Mutating a nanobody against a Bacillus metallo-endopeptidase

The target was an ImmA/IrrE family metallo-endopeptidase from Bacillus, possibly a single domain of it: MYTDKRIKHIAQHVINHHQSNDPQVLSQQLDIIILPSNLGSKINGFLQYHEGANKYLIHLNNNLEFHDQQATIAHELGHYFLHKEFNTFKIKKTSIVLESKLESQANTFAAELLLPDSLLKGTDLCMRNTLSAETIAARYNVPIALAEIKYKQNKTLSIYNRRENFLKNHVVII

The starting nanobody, numbered sequentially like the target, was: QVQLQESGGGLVQAGGSLRLSCAASGNTNAYGQIGWYRQAPGKEREFVAAISAKGTTFYADSVKGRFTISRDNAKNTVYLQMNSLKPEDTAVYYCASNIRPYWGQGTQVTVSS

Predicted starting complex, target first:
Amino acid sequence: MYTDKRIKHIAQHVINHHQSNDPQVLSQQLDIIILPSNLGSKINGFLQYHEGANKYLIHLNNNLEFHDQQATIAHELGHYFLHKEFNTFKIKKTSIVLESKLESQANTFAAELLLPDSLLKGTDLCMRNTLSAETIAARYNVPIALAEIKYKQNKTLSIYNRRENFLKNHVVII
Amino acid sequence: QVQLQESGGGLVQAGGSLRLSCAASGNTNAYGQIGWYRQAPGKEREFVAAISAKGTTFYADSVKGRFTISRDNAKNTVYLQMNSLKPEDTAVYYCASNIRPYWGQGTQVTVSS
């Protein structure tokens, strides 16, 4: 299991190594086959390891709009980079709590991939207090859930920075 | 921008062979994934085979061992070699890129018993 800080580091390394944060470009460079199909109304996609071909496949719901498809590929790449050992566990009993944690980590990876700090820092530094998750989602064409991850992350950092400045100004720290 | 043109369909007896072609035009490149799909009357379009930019192939179980997908990047063309054809393979065949698919016009394949 990975911390949010570790997940951000992994995503940054992936972007730097592949020179792209585009989920389609990454899938091509990793030789991951994307299979669009009708997955109904409740499933956006899933990652499969095909043992016979020794390859990973991303099943992608063809009912999604483009930006949801891109976010879904990014999410499944999160499972690819973070959870390969758990994919072999899918056939075995998996707890609801473990599954929820794995999905949360994949969403964090997708958020870090699609909304890297360098992207947000360049436009958010002057407008940090006025940005909302809805503004981030609209501006960068990502689902609101991923924008919320980055918004909460930036809001928490802003609070921490103000607290540190207050302590430095009023108390001699040991 | 990518445009896709299917060709090579026709009428063939069960056990016969056909080779479908998917010619891409515009500024297509070798690193795009191309797939073949088919749609029988009254059914949804279904996946048949895909080939990655690196040449990795994947097949639906119903066609594995009988169909072979390949690409010729010099001609910007993807091929589907269909052997041991069965009446169940009768459909309109389409080629497309996988994300935001650019569907071709389709080519009819009819396998008589």
């Amino acid at each position: 299991m990975y911390t949010d800080k570790r997940i951000k580091h992994i995503a940054q390394h992936v972007i730097n190594h592949h020179q792209s944060n585009d989920p389609q470009v990454l899938s091509q460079q990793l030789d991951i086959i994307i299979l669009p199909s009708n997955l109904g109304s409740k499933i956006n996609g899933f990652l499969q390891y095909h043992e016979g071909a020794n390859k990973y496949l991303i099943h992608l719901n063809n009912n999604l709009e483009f930006h949801d498809q891109q976010a879904t590929i990014a999410h499944e790449l999160g499972h690819y980079f973070l959870h390969k050992e758990f994919n072999t566990f899918k056939i075995k009993k998996t707890s609801i709590v473990l599954e929820s944690k794995l999905e949360s980590q994949a969403n964090t990876f997708a958020a870090e991939l699609l909304l890297p700090d360098s992207l947000l820092k360049g436009t958010d530094l002057c407008m940090r207090n006025t940005l909302s998750a809805e503004t981030i989602a609209a501006r960068y064409n990502v689902p609101i859930a991923l924008a919320e991850i980055k918004y909460k992350q930036n809001k928490t950092l802003s609070i921490y920075n103000r607290r540190e400045n207050f302590l430095k100004n009023h108390v001699v720290i040991i | 921008q990518v445009q896709l043109q299917e060709s090579g369909g026709g009428l063939v007896q069960a056990g016969g062979s056909l080779r479908l072609s998917c010619a891409a035009s515009g500024n297509t490149n070798a690193y795009g994934q191309i797939g073949w799909y088919r749609q029988a009357p009254g059914k949804e379009r279904e996946f048949v085979a895909a080939i990655s930019a690196k040449g990795t192939t994947f097949y639906a179980d119903s066609v594995k061992g009988r169909f072979t997908i390949s690409r010729d990047n010099a001609k910007n063309t993807v091929y589907l070699q269909m052997n041991s054809l069965k009446p169940e393979d009768t459909a309109v065949y389409y080629c497309a890129s996988n994300i935001r698919p650019y569907w071709g016009q389709g080519t009819q394949v009819t396998v008589s018993s």

All structures and binding effects described here come from computational prediction, not from measurement.

When A50N and F58N were introduced into CDR2 of the starting nanobody, predicted binding was greatly weakened. The binder's Phe58 had rested against Leu35, His50 and Leu57 on the target's strands, while its Ala50 only grazed the target's Ile33. The variant could not be placed reliably on the target. Two polar amides probably suited this largely hydrophobic patch poorly, though their effects could not be separated. The starting design remained the parent, the best design so far.

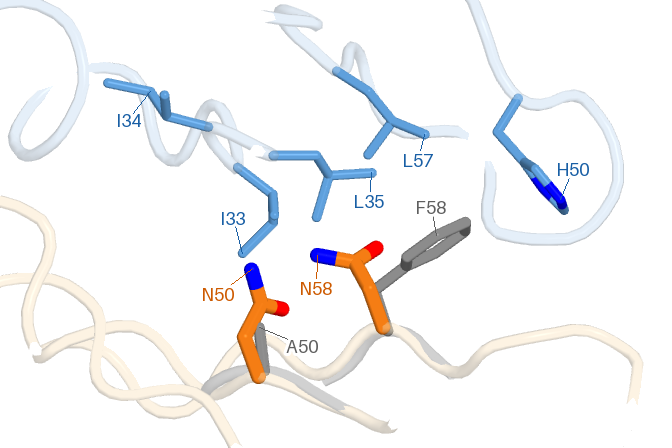
F58N and A50N laid onto the parent's pose near target Ile33, Leu35, His50 and Leu57, with old side chains gray, new ones orange and target residues blue. These views use one predicted model apiece and draw its polar contacts as dashes; only those that persist from model to model count as bonds in the text.

In round two, F58I in CDR2 and R100H in CDR3 together were predicted to favor complex formation. Ile58 kept the contacts with target His50 and Leu57 and traded Leu35 for Ile33, so a branched hydrocarbon appeared able to serve where the ring had been. His100 lay against the target's Phe66, as the arginine had, and added a hydrogen bond from its backbone to target Gln69. Either mutation might have supplied the gain, and both were carried forward.

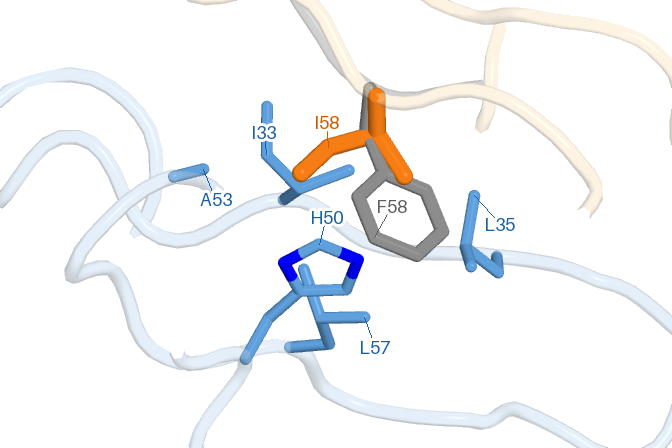
F58I beside target Ile33, Leu35, His50 and Leu57.

The binder was next modified through I99L and P101R in CDR3, and its predicted affinity rose. Leu99 retained the isoleucine's contacts with target Gln24, Ile34 and Ile73, but reached Leu60 instead of Phe66. Arg101 settled against Phe66, whereas the proline had made no lasting contact. Nearby, the binder's His100 shifted from Phe66 to target Pro36, and its Asn98 gained a hydrogen bond to target Gln24. The benefit may have come from this redistribution across the loop, and the double mutant became the parent.

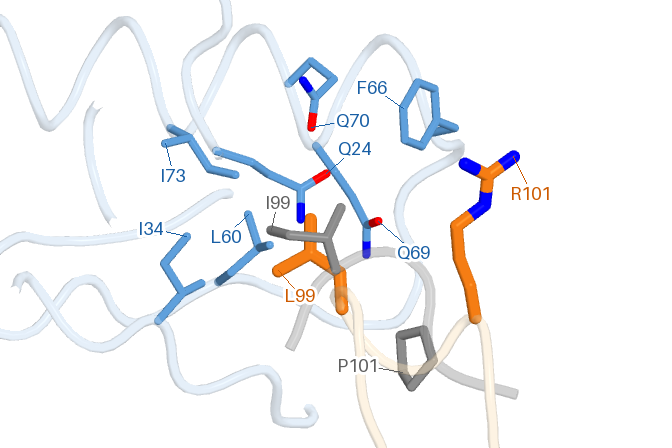
I99L and P101R among target Gln24, Ile34, Leu60, Phe66 and Ile73.

What T56S did to predicted binding was leave it about where it was. In CDR2, Thr56 had hydrogen-bonded to Asp31 in a target loop and leaned on the target's Ile33 and Lys55. Serine kept the bond to Asp31 and added one to Lys55, but both it and the binder's Ser52 lost their packing against Ile33. The extra bond plausibly offset the missing methyl group. The parent kept its threonine.

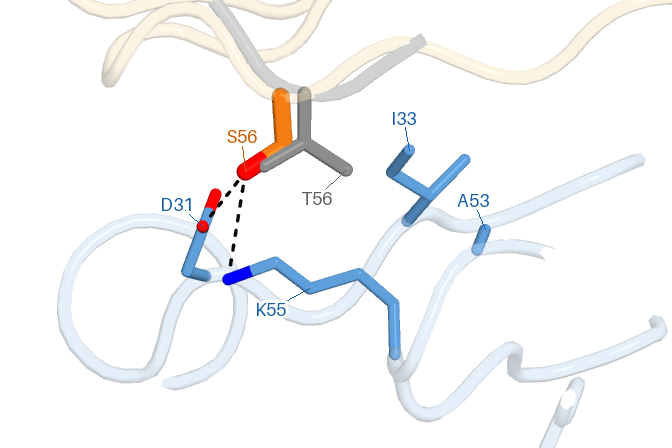
T56S beside target Asp31, Ile33 and Lys55.

Round five evaluated T56Q, and the result was predicted to be a much looser binder than the parent. Gln56 still hydrogen-bonded to target Asp31 and touched Lys55, and the backbone of the binder's Thr57 gained a bond to Lys55. Positions 52 and 56 again lost their packing on target Ile33, and the binder's Asn98 lost its bond to Gln24. Since serine had tolerated losing Ile33, a likelier cause was that the longer glutamine nudged the binder out of position. It was dropped.

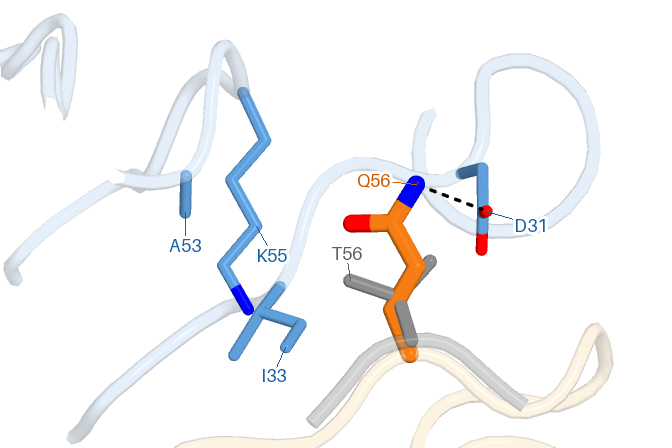
T56Q beside target Asp31, Ile33 and Lys55.

When S52D was introduced into the parent's CDR2, predicted binding fell sharply. Ser52 had hydrogen-bonded to the target's Asp31 and sat against its Ile33, but with aspartate no dependable binding arrangement emerged. Replacing a hydrogen-bond donor with a negative charge, right beside the target's own carboxylate, probably caused repulsion. The serine stayed.

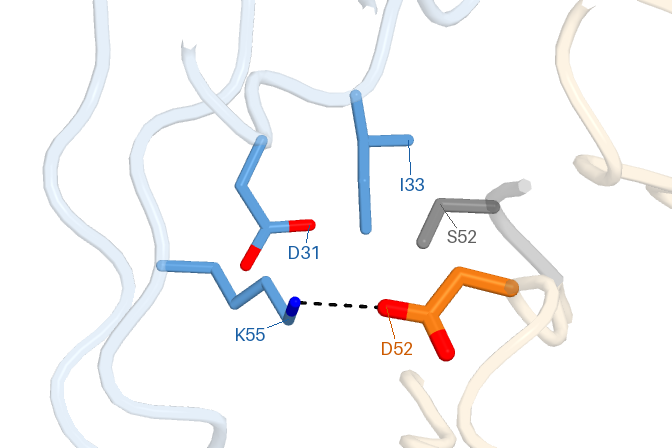
S52D near target Asp31, Ile33 and Lys55.

H100N, in round seven, likely favored complex formation, going by the prediction. Asn100 rested on the target's Pro36 just as the histidine had, so the contacts did not explain the improvement. The smaller side chain may simply have fitted this part of CDR3 more comfortably. This variant became the parent.

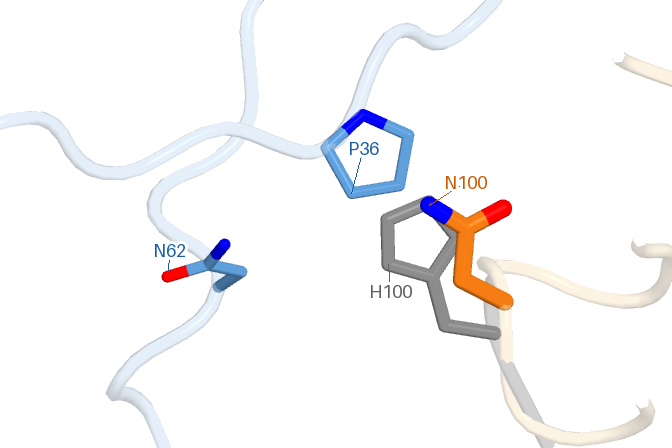
H100N near target Pro36 and Asn62.

Through Q33K in CDR1 and I58W in CDR2, the binder was modified again, and its predicted affinity dropped steeply. The binder's Gln33 had packed against the target's Ile33 and hydrogen-bonded to the backbone of Ile34, while Ile58 by now lay across target Ile33, Leu35 and Leu57. The variant's position on the target was uncertain. Lysine may have paired poorly with the strand's backbone, or tryptophan may have overfilled a site that accepted phenylalanine and isoleucine. Neither was kept.

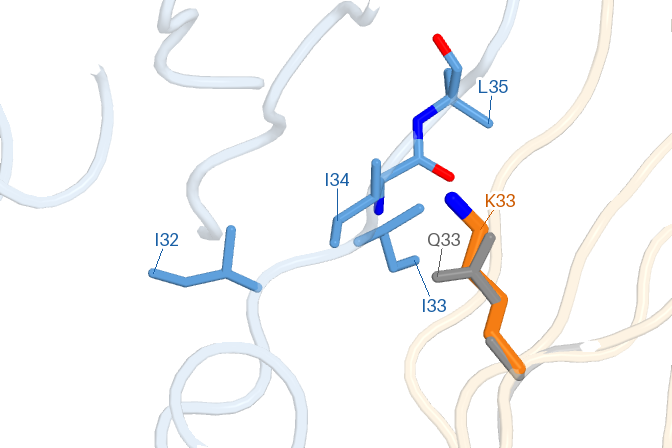
Q33K laid onto the parent's pose near target Ile32, Ile33, Ile34 and Leu35.

What N100I and R101K did to predicted binding was weaken it greatly. Ile100 still touched the target's Pro36, but Lys101 did not maintain the arginine's contact with Phe66. Along CDR3, Asn98 lost its bond to target Gln24 and Leu99 lost target Leu60. Lysine keeps the positive charge but lacks the flat guanidinium group that can stack on an aromatic ring, which may have mattered, although the isoleucine could also have disturbed the loop. The parent was retained.

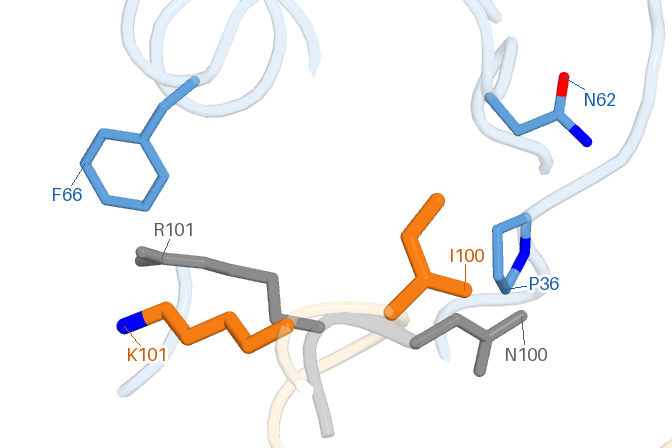
R101K and N100I near target Pro36, Asn62 and Phe66.

Round ten tested K54P in CDR2 with L99K in CDR3, giving a far looser predicted binder than the parent. Lys54 had lain along target Gln29 and Asp31 and hydrogen-bonded to the Gln29 backbone, while Leu99 had nestled among target Gln24, Ile34, Leu60 and Ile73. No convincing complex was modelled for the variant. Proline could have distorted CDR2, and lysine would have brought a charge into a mostly hydrophobic pocket. Either might have been enough, and both were discarded.

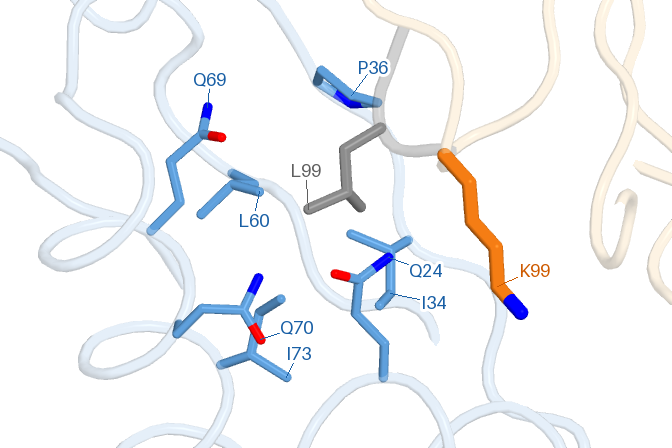
L99K laid onto the parent's pose near target Gln24, Ile34, Leu60 and Ile73.

When A53S and L99F were introduced, predicted binding was weakened. In CDR2, Ala53 had packed against Gln28 on a target helix, which the serine only brushed. Phe99 kept target Gln24, Ile34 and Ile73 but missed Leu60, and the binder's Gln33 lost its packing on target Ile33. A rigid ring may have matched the pocket less well than leucine, though the serine could have shared the blame. The parent stood.

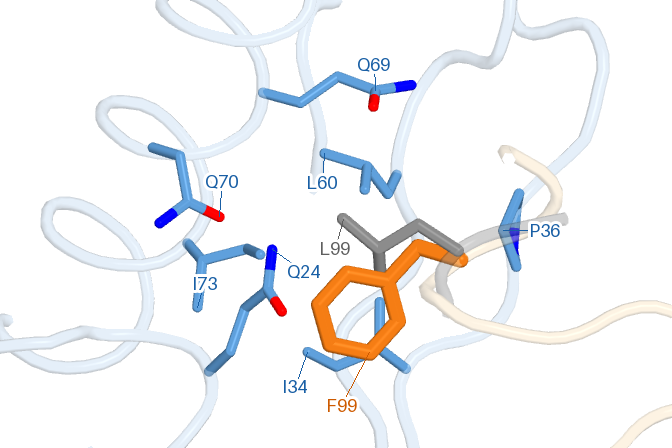
L99F among target Gln24, Ile34, Leu60 and Ile73.

R101G, in round twelve, was predicted to strongly disfavor complex formation. Glycine gave up the arginine's contact with the target's Phe66, and the binder's Asn100 came away from Pro36. New packing between the binder's Gln33 and target Ile34 did not compensate. This single mutation showed that position 101 mattered in the model, probably both for covering Phe66 and for steadying CDR3, which glycine would make more flexible. The arginine stayed.

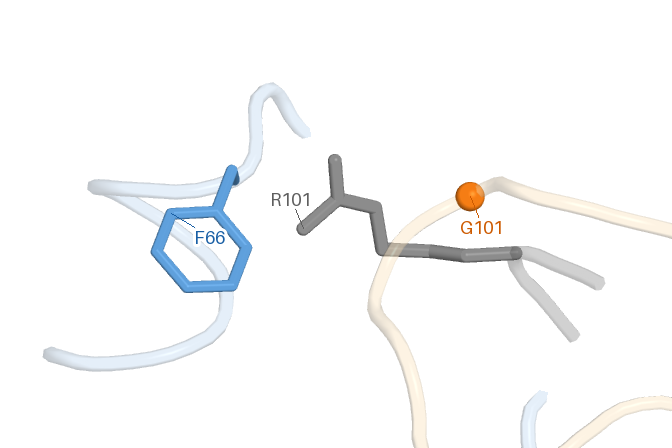
R101G near target Phe66.

The binder was then modified through S52H and L99F, and its predicted affinity fell a long way. The parent had used Ser52 to engage target Asp31 and Ile33, and Leu99 to fill the pocket by Leu60, but the variant found no well-defined placement. L99F had been less damaging alongside A53S, which cast suspicion on the histidine. Together with S52D, this suggested that position 52 needed a small, neutral side chain. Both mutations were set aside.

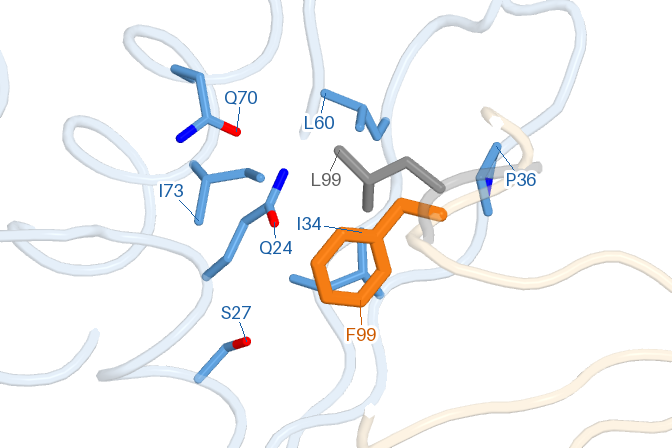
L99F near target Gln24, Ser27, Ile34, Leu60 and Ile73.

What G32P in CDR1 and L99A in CDR3 did to predicted binding was weaken it. Position 32 made only glancing contact with target Gln28, before and after. Ala99 merely skimmed target Gln24, Ile34, Pro36 and Leu60, and no longer reached Ile73. The binder's Lys54 also lost its packing on Gln29, and its Asn98 lost the bond to Gln24. An underfilled pocket seemed a reasonable explanation, though proline may have strained CDR1 too. The parent was unchanged.

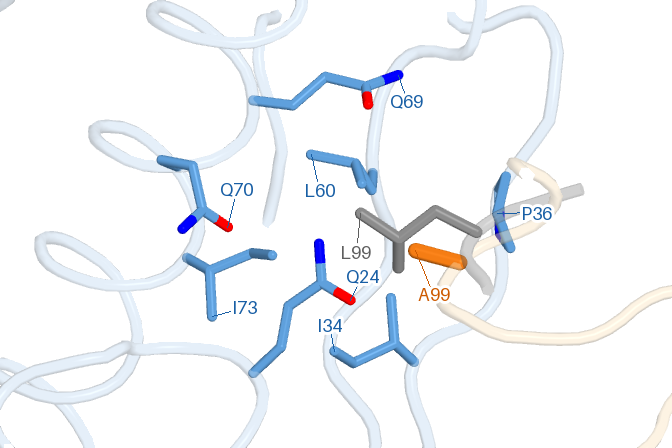
L99A among target Gln24, Ile34, Pro36, Leu60 and Ile73.

Round fifteen evaluated T57E in CDR2, and the variant was predicted to bind about as tightly as the parent. Threonine and glutamate alike had only the faintest contact with the target's Ala53. The side chain probably faced mostly solvent, where a charge cost little and gained little. It was not adopted.

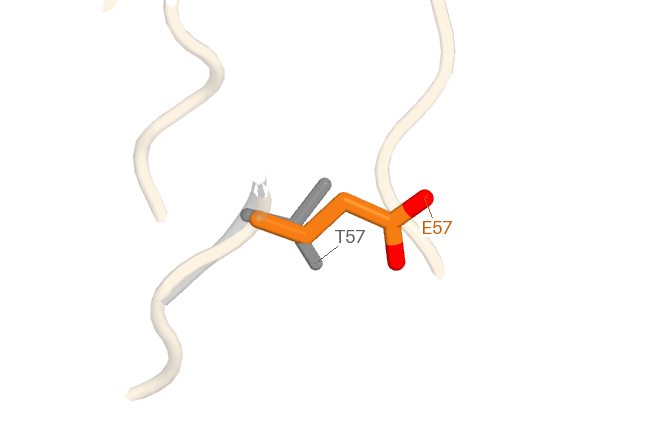
T57E, with no target residue close enough to be drawn.

The best design was the one from round seven, carrying F58I, I99L, R100N and P101R relative to the start. It had a confidently modelled interface and was predicted to bind far better than the starting nanobody.

Its sequence was: QVQLQESGGGLVQAGGSLRLSCAASGNTNAYGQIGWYRQAPGKEREFVAAISAKGTTIYADSVKGRFTISRDNAKNTVYLQMNSLKPEDTAVYYCASNLNRYWGQGTQVTVSS

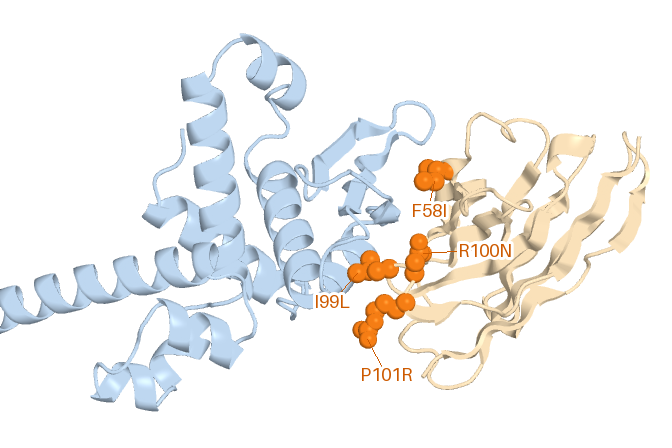
The final complex, with the target pale blue, the binder pale orange and side chains that differ from the start as orange spheres.

For this target, the predictions favor hydrophobic packing flanked by compact polar groups. Binder position 58 suits a moderately sized hydrophobe such as isoleucine, covering target Ile33, Leu35 and Leu57, with the framework's Phe47 also on Leu35. Position 99 did best with leucine between target Gln24, Ile34, Leu60 and Ile73. Next to it, the models favor asparagine at 100 against Pro36 and arginine at 101 against Phe66.

Around the target's Asp31, they favor short hydroxyl side chains: serine at 52, and threonine or serine at 56. The best design also kept hydrogen bonds from binder Gln33 to the Ile34 backbone, Lys54 to the Gln29 backbone and Asn98 to Gln24, along with Ala53 against target Gln28, though none of these was tested alone. Binder position 57 tolerated a charge.

The clearest things to avoid, by these predictions, are a negative charge at 52, a long side chain such as glutamine at 56, and glycine at 101. Paired mutations gave less certain warnings against histidine at 52, a polar or oversized residue at 58, a charged, aromatic or tiny one at 99, and lysine in place of Arg101.